The binder, a single-domain antibody (nanobody), covers a mostly loop-built surface of its target, a DUF5069 domain-containing protein from Verrucomicrobiota. The target's N-terminal start, a proline-rich loop at the end of a helix and the C-terminal tail come together there. The surface is part greasy, part acidic. Structures and binding changes alike come from a structure prediction model, not from laboratory measurement. Residues are numbered sequentially along each chain, not by an antibody scheme.

Target sequence: MSFPIRSPRDTVGGIMVFGRILDKIRLNASEGLPPGYHLGIIAGKRTFDDRVCTLLGVTFEALSARVLDGGTDEELLEWCFQNGRKPDPEHIELFNGFMMKRGWRDVATSGLIQQRAEAGLGHREDLVTFFDLMDTEEGRAA
Starting binder sequence: QVQLQESGGGLVQAGGSLRLSCAASGSISSIDMAGWYRQAPGKQREFVAISWGTGSFYAGSVKGRFTISRDNAKNTVYLQMNSLEPEDTAVYYCNVRSGRRNYWGQGTQVTVSA

Here is the predicted structure of the unmutated complex.
């Protein structure tokens, strides 16, 4: 296993970010989360975790409780389908497209640039999405 | 100016041990997260271990054999490597996060002979 929290680009059932949420929930339960990592809902913010839970029609609290009972990533995704909804392929495509481009030429661009500079990576103008920044900060990309 | 200097690499026989050190020079206020990565010739860099506060996590290939630790008084990060195998041969890089900044060392060579 690589870095304990997988890339947001990695998919479970074709859905980005979901597997990363599972990793964060599991790690938090065993070792805690590293500094700068967050789980679930932040008041006043649309976190990536919130967006995945919205796509699947489950609350973060219900998902978190279910993850802690165990099971494979695929079993957990199926649970979300049964207890929330199964997005059709077009909704998955739109969701993935939005998430992987977040920070590029959108309302979040200034936040990305600020966070990149705070990380000491302000010179890295090639990091144009939050997914790019996450992969770089976590050692999966140069 | 903060710089990371790895040391403790070298040649060791299979089954042996090495302890890598990564000393932060300059003005660093804290080590909030520390990590070790490695890269063998012709391969992608791979994660080895990270540590933060009281938490830690290891790649499956090294779990039980390697231990990450740190001495905050010396601003130094360590990797104790036991039961070394030829497949552990690589350049080992330390990574330190202090505040929001990431720092990377230049690497130290570890060679494990049969």
């Amino acid at each position: 296993m690589s870095f304990p929290i997988r890339s947001p680009r990695d998919t479970v059932g074709g859905i980005m970010v979901f597997g990363r949420i599972l990793d964060k929930i599991r790690l938090n339960a065993s070792e805690g989360l590293p500094p700068g990592y967050h789980l679930g809902i932040i008041a006043g913010k649309r976190t990536f975790d919130d967006r995945v839970c919205t796509l699947l029609g489950v609350t973060f609290e219900a998902l978190s409780a279910r993850v802690l009972d165990g099971g494979t990533d695929e079993e957990l995704l199926e649970w979300c389908f049964q207890n929330g909804r199964k997005p059709d392929p077009e909704h998955i495509e739109l969701f993935n497209g939005f998430m992987m481009k977040r920070g590029w030429r959108d309302v979040a661009t200034s936040g990305l640039i600020q966070q990149r500079a705070e990380a000491g990576l302000g010179h890295r103008e090639d990091l144009v999405t939050f997914f790019d920044l996450m992969d770089t900060e976590e050692g999966r990309a140069a | 100016q903060v710089q990371l200097q790895e040391s403790g690499g070298g040649l060791v026989q299979a089954g042996g041990s090495l302890r890598l050190s990564c000393a932060a020079s300059g003005s660093i206020s804290s080590i909030d997260m520390a990590g070790w990565y490695r890269q063998a010739p012709g391969k992608q860099r791979e994660f080895v271990a990270i540590s933060w506060g009281t938490g830690s996590f290891y790649a499956g290939s090294v779990k039980g054999r390697f231990t990450i630790s740190r001495d905050n008084a010396k601003n130094t990060v360590y990797l104790q490597m036991n039961s070394l195998e030829p497949e552990d041969t690589a350049v080992y890089y330390c990574n330190v996060r202090s505040g929001r900044r990431n720092y990377w060392g230049q690497g130290t060579q570890v060679t494990v002979s049969a």

Each variant is built on the best design so far, called the template; the first template is the starting design.

The first variant carries I50S and R100I. In the template, I50 in CDR2 rests against target residues F3 and P4, while R100 in CDR3 forms a salt bridge with target E118. The I50S, R100I variant probably binds far less strongly, so the template stands. The model finds no reliable placement for either new side chain. A likely reason is that I50S puts a small polar group against a greasy patch and R100I removes a charge facing an acid, though the two are not separated.

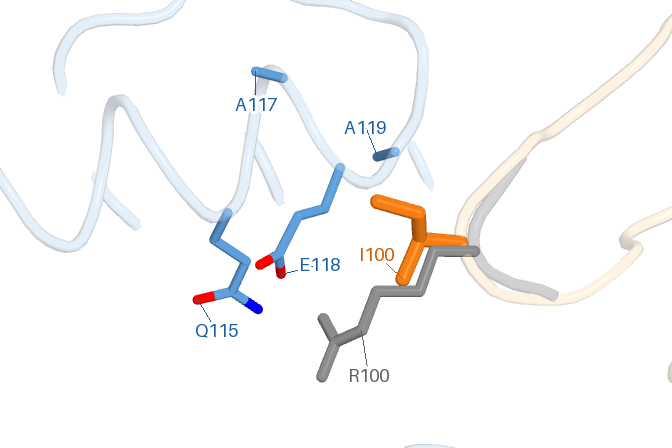
Binder edit R100I near target residues Q115, A117, E118 and A119, with the old side chain in gray, the new one in orange and the target in blue. Dashes in these pictures mark polar contacts in a single prediction; the text counts only contacts that most of the models share.

The next variant combines W52L, G55Y and R100L. W52, in CDR2, lies across L27, E31, G32, L33, P34 and P35, and its side chain hydrogen-bonds to the backbone of L33. G55 only grazes E31, and R100 pairs with E118. Affinity annotation (W52L, G55Y, R100L): a large predicted decline from the template, which is kept. No trustworthy pose emerges. Leucine lacks tryptophan's broad ring and cannot hydrogen-bond through its side chain, which may account for part of the loss.

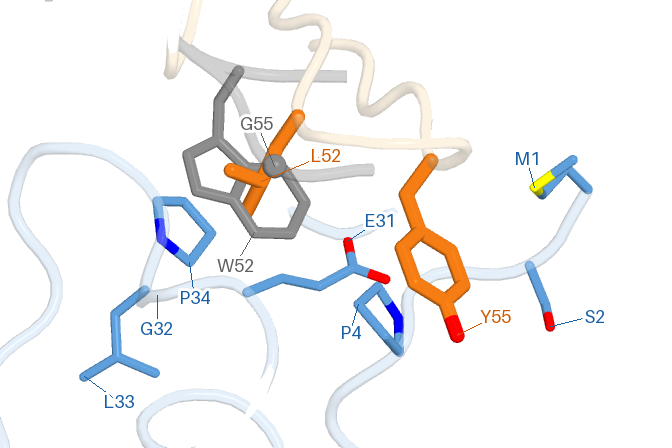
Binder edits W52L and G55Y beside target residues M1, S2, P4, E31, G32, L33 and P34.

M33F and G55D come together next. M33, in CDR1, sits against P34, and G55 lightly brushes E31. In the model, the pair renders the binder much less sticky toward the target, and the template is unchanged. The new contacts cannot be read, because the predicted placement is unreliable. Aspartate at 55 would bring a negative charge close to the acidic E31, a plausible source of repulsion; the share owed to M33F is unknown.

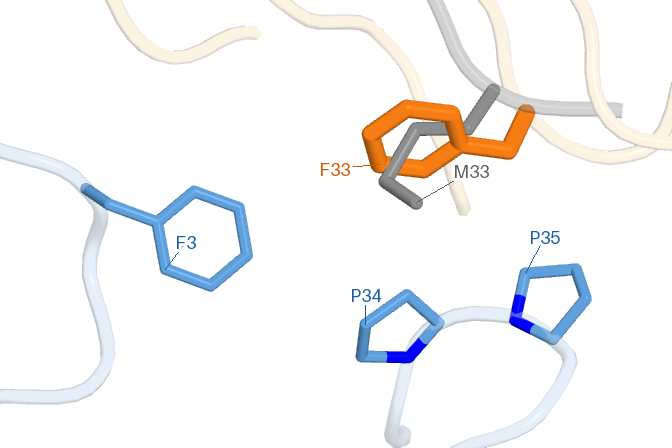
Binder edit M33F beside target residues F3, P34 and P35.

Another variant holds S56R, F57L and R97L. S56 hydrogen-bonds to E31 through its own backbone, F57 rests on M1 and P4, and R97 in CDR3 lightly meets P35, Y37 and E137. When S56R, F57L and R97L are applied, contact with the target should weaken greatly, by prediction, and the edits are dropped. The model again commits to no pose. Losing the positive charge of R97 near E137 may contribute.

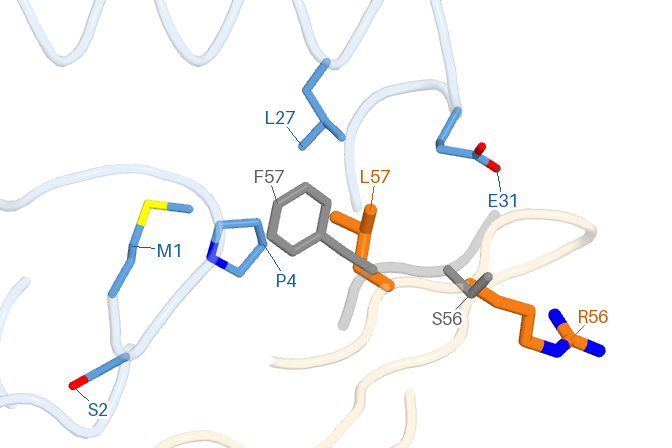
Binder edits S56R and F57L beside target residues M1, S2, P4, L27 and E31.

M33V and W52V are tried as a pair. M33 touches P34; W52 spans the helix end and proline loop from L27 to P35 and bonds to the L33 backbone. The predicted binding call for M33V, W52V against the target is a large loss, and the template remains. No dependable contacts are modelled. Valine is far too small to cover what tryptophan covers, so W52V is the likelier culprit, but the pair does not prove it.

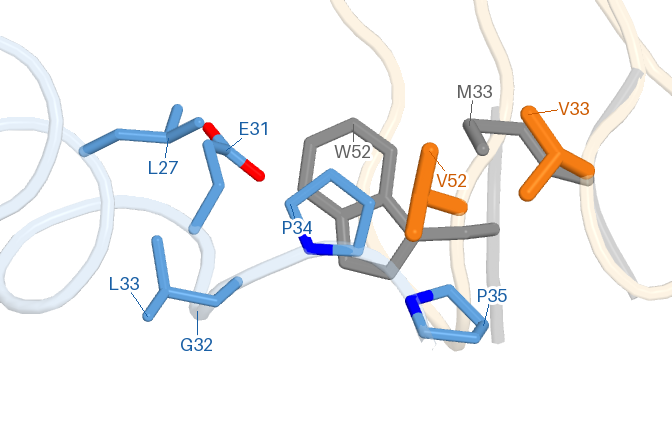
Binder edits M33V and W52V beside target residues L27, E31, G32, L33, P34 and P35.

The next variant has D32F, R97N and R100W. D32, in CDR1, just reaches P35; R97 lies near P35, Y37 and E137; R100 pairs with E118. Relative to the template, the trio seems, in the prediction, to strongly disfavor complex formation with the target, and it is set aside. The pose is too uncertain to interpret. Two positive charges vanish from beside acidic residues, which probably matters.

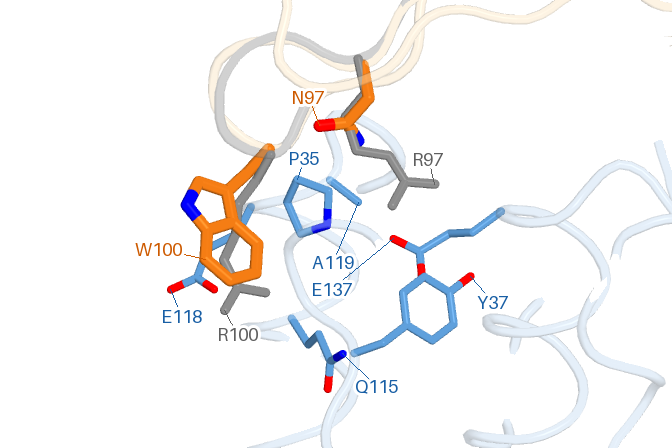
Binder edits R97N and R100W beside target residues P35, Y37, Q115, E118, A119 and E137.

W52L returns, now with R97V. The tryptophan still spans L27 to P35 with its bond to the L33 backbone, and R97 still has light contact with P35, Y37 and E137. The W52L, R97V variant probably binds far less strongly, and the template holds. Its placement is unresolved. The loss of the large aromatic side chain is again a reasonable explanation, with the missing arginine charge a second candidate.

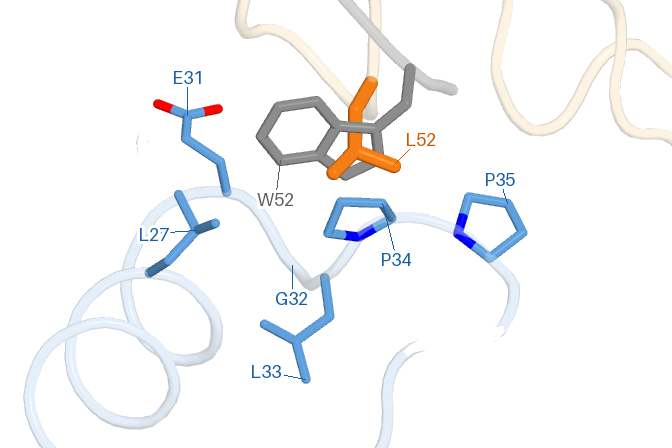
Binder edit W52L beside target residues L27, E31, G32, L33, P34 and P35.

S56D and F57M follow. S56 bonds to E31 through its backbone, and F57 covers M1 and P4. Affinity annotation (S56D, F57M): a large predicted decline from the template, which stays in place. The model offers no confident view of either residue. Aspartate beside E31 sets like charges near each other, which may be what hurts.

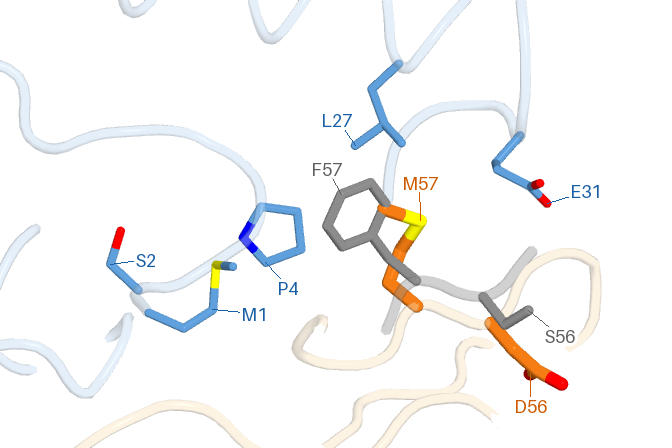
Binder edits S56D and F57M beside target residues M1, S2, P4, L27 and E31.

M33V and F57N form the next variant. M33 leans on P34, and F57 on M1 and P4. In the model, these edits render the binder much stickier toward the target, so the variant becomes the template. V33 now meets P35, as does D32, and N57 keeps P4. The Y37 side chain bonds to the backbone of E137, and F47 and G139 bond backbone to backbone. W52 gives up E31 and its L33 bond, and R100 no longer rests on E118. Smaller side chains may let the framework settle against the target's tail; which edit matters more is unresolved.

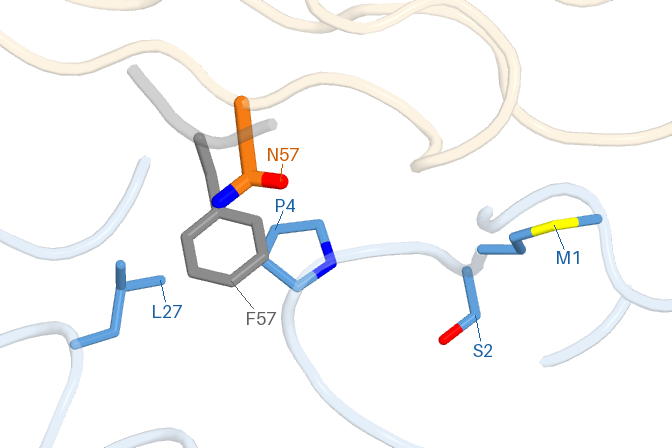
Binder edit F57N beside target residues M1, S2, P4 and L27.

G55H and S56H are then added. G55 only skims E31, while S56 offers it a backbone hydrogen bond. When G55H and S56H are applied, contact with the target should strengthen, by prediction, and the variant becomes the template. H55 lies against E31 and its side chain bonds to that residue's backbone. H56 has no lasting contact, and R97 now reaches G36. Histidine brings a polar ring where glycine has no side chain, a probable help.

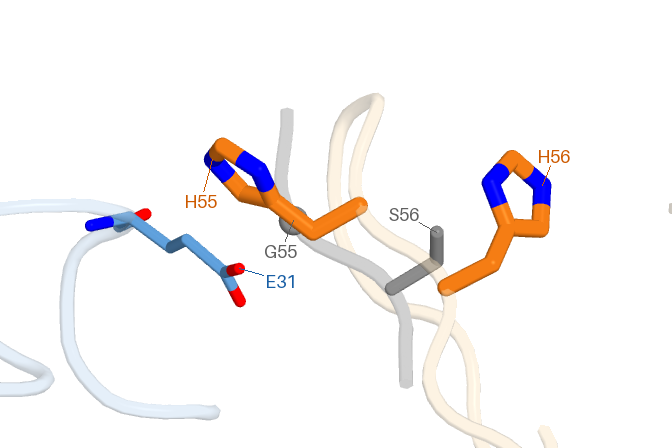
Binder edits G55H and S56H beside target residue E31.

V33F and N57L enlarge two positions edited earlier. V33 sits against P35, and N57 against P4. The predicted binding call for V33F, N57L against the target is a large loss, and the template is retained. F33 touches both P34 and P35, and L57 both P4 and E31, so local contact actually grows. Elsewhere, D32 leaves P35, W52 leaves L27, and F47 loses its backbone bond to G139. The added bulk may displace these neighbors.

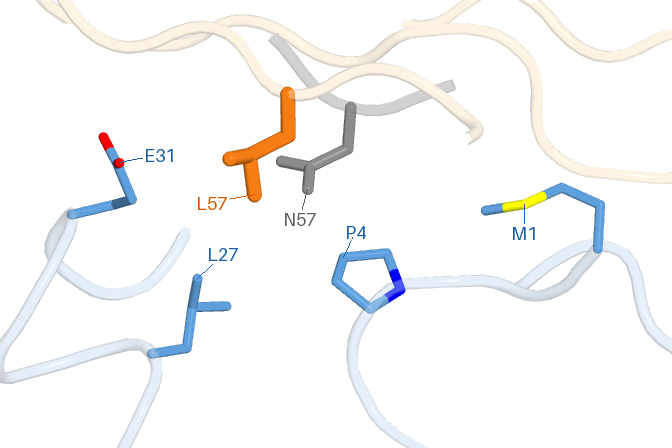
Binder edit N57L beside target residues M1, P4, L27 and E31.

The next variant carries G53K, H55G and N102S. G53 has no lasting target contact, H55 bonds to the E31 backbone, and N102 in CDR3 rests on A119 and bonds backbone to backbone with E118. Relative to the template, the trio seems, in the prediction, to favor complex formation with the target, and it becomes the template. K53 still touches nothing steadily, and G55 just skims E31. S102 keeps A119 and bonds through its backbone to both E118 and G120, while the side chains of W52 and T54 now bond to the E31 backbone. Removing the histidine may make room for them.

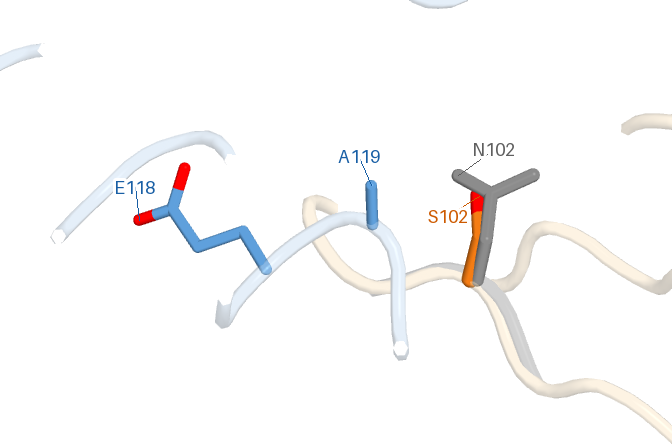
Binder edit N102S beside target residues E118 and A119.

T54N, A59V and R101Y come next. The T54 side chain bonds to the E31 backbone, A59 grazes M1, and R101 lightly touches A117 and E118. The T54N, A59V, R101Y variant probably binds about as strongly, and the template is not replaced. N54 only skims E31, V59 changes little, and Y101 lies against E118. The tyrosine's added contact may offset the lost hydrogen bond.

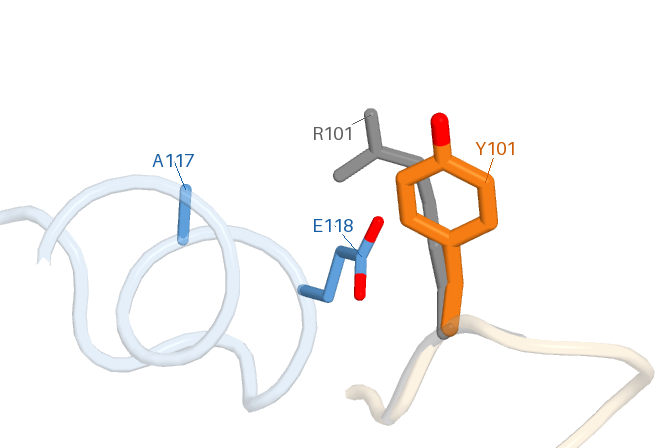
Binder edit R101Y beside target residues A117 and E118.

T54D, R100H and S102I are combined. T54 bonds to the E31 backbone, R100 has slight contact with E118, and S102 anchors CDR3 at E118, A119 and G120. Affinity annotation (T54D, R100H, S102I): a large predicted decline from the template, which is kept. D54 skims E31, H100 rests on E118, and I102 moves to E137 with a backbone bond to A119. The whole pose shifts, costing D32 its hold on P35, Y37 its bond to E137 and Q44 its contact with A141. Isoleucine's greasy bulk in place of serine may drive this.

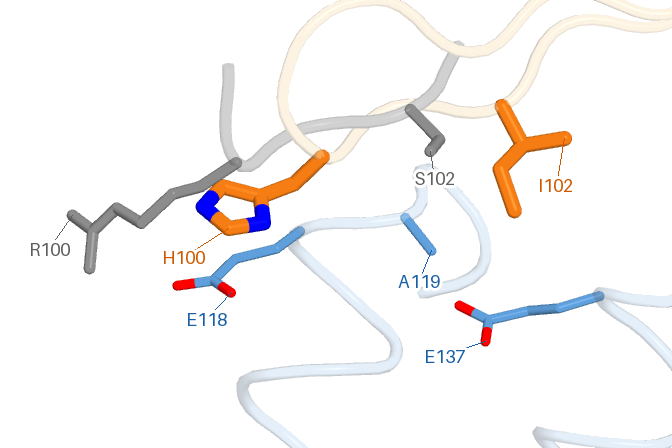
Binder edits R100H and S102I beside target residues E118, A119 and E137.

D32Y and T54D make up the next variant. D32 touches P35, and T54 bonds to the E31 backbone. In the model, the pair renders the binder much less sticky toward the target, leaving the template as it was. Y32 finds no stable partner, and D54 only grazes E31. I50 trades P4 for P34, and W52 loses L27 and its E31 bond. Repulsion between D54 and E31 is a plausible cause, though D32Y may share it.

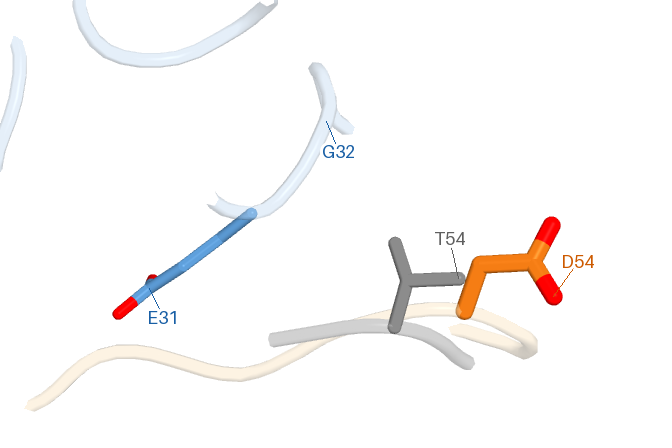
Binder edit T54D beside target residues E31 and G32.

W52V, R97D and R100H are tried together. W52 covers L27, L33, P34 and P35 and bonds to the backbones of E31 and G32; R97 rests on P35 and G36; R100 lightly meets E118. When W52V, R97D and R100H are applied, contact with the target should weaken greatly, by prediction, and the template survives. No pose is credible enough to read. Valine's small size at 52 probably leaves much of the patch uncovered.

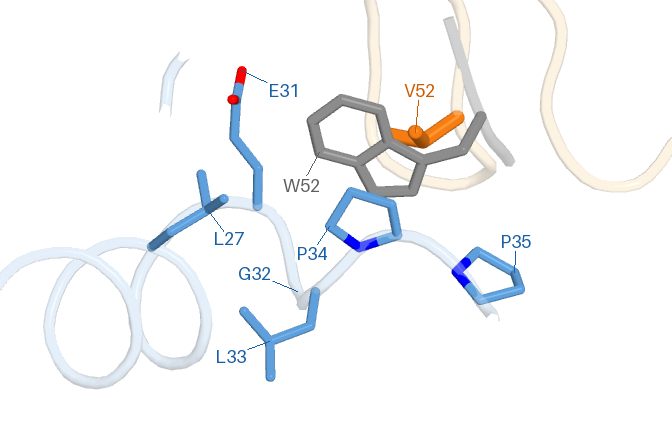
Binder edit W52V beside target residues L27, E31, G32, L33, P34 and P35.

D32N, V33T and R97N alter three residues that all touch P35, with R97 also on G36. The predicted binding call for D32N, V33T, R97N against the target is a large loss, and the template continues. The new side chains have no reliable placement. Threonine is more polar than valine and may suit the proline less well, but the edits cannot be told apart.

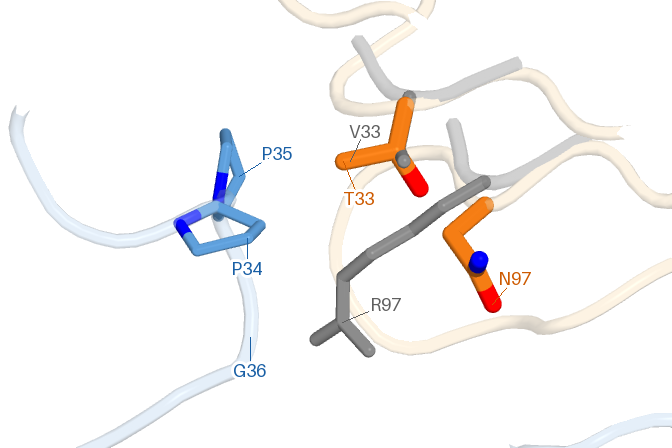
Binder edits V33T and R97N beside target residues P34, P35 and G36.

The last variant pairs H56S with R97K. H56 skims E31, and R97 rests on P35 and G36. Relative to the template, H56S, R97K seems, in the prediction, to leave complex formation with the target essentially unaffected, and the template is not replaced. S56 also skims E31, and K97 keeps P35 but not G36. Lysine preserves arginine's positive charge, which may be why little changes.

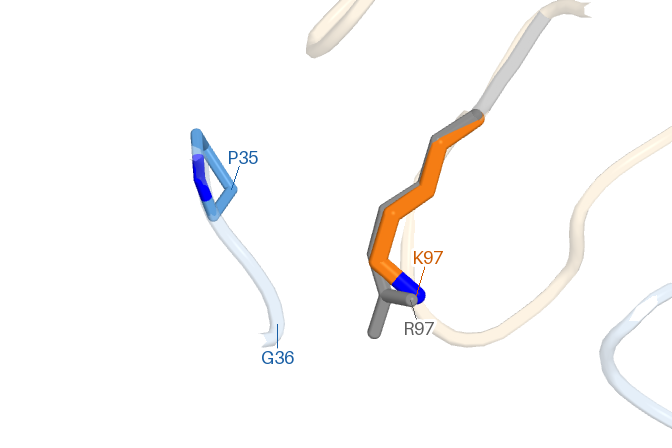
Binder edit R97K beside target residues P35 and G36.

The best design overall is therefore the G53K, H55G, N102S variant. It differs from the start by M33V, G53K, S56H, F57N and N102S, and is predicted to bind far better.

Final binder sequence: QVQLQESGGGLVQAGGSLRLSCAASGSISSIDVAGWYRQAPGKQREFVAISWKTGHNYAGSVKGRFTISRDNAKNTVYLQMNSLEPEDTAVYYCNVRSGRRSYWGQGTQVTVSA

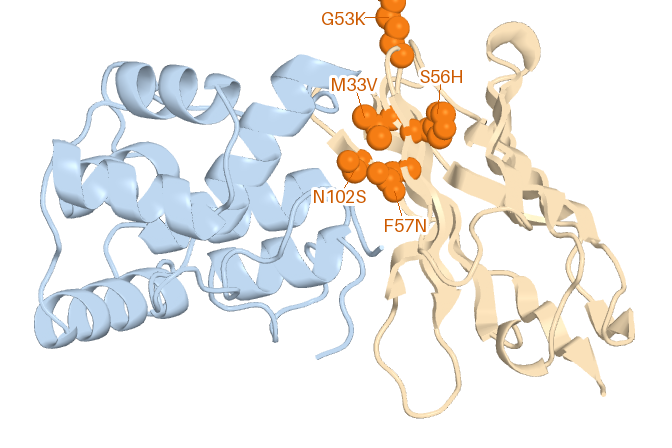
The whole final complex, with the target in pale blue, the binder in pale orange and the side chains that differ from the start as orange spheres.

The predictions favor a binder that fills the greasy proline loop, respects the acid at E31 and holds the target's tail. Position 52 carries the center and seems to want tryptophan: leucine and valine each appear twice, always in much weaker variants, though never alone. Beside it, I50 covers F3 and P4, and its one replacement, serine, fares badly in company. Position 33 favors compact, greasy valine over phenylalanine or threonine, and position 57 favors asparagine over phenylalanine, leucine or methionine, with the same caution about combined edits.

Around E31, neutral side chains look safest. Aspartate at 54, 55 or 56 occurs only in much weaker variants, whereas threonine at 54 can bond to the E31 backbone. Position 97 favors a positive charge, arginine or lysine; every variant with a neutral or acidic residue there falls far behind. D32 is best kept, since phenylalanine, tyrosine and asparagine all appear in losing company. Small serine suits position 102, where isoleucine accompanies a shifted pose. R100 is less clear: its replacements all sit in weaker variants, yet it hardly touches the target in the best design.

The framework matters too. Y37, Q44 and F47 hold the target's C-terminal tail, and W104 reaches A119, G120 and L121; none of the four was edited, so their contacts are a reason for care rather than a tested rule.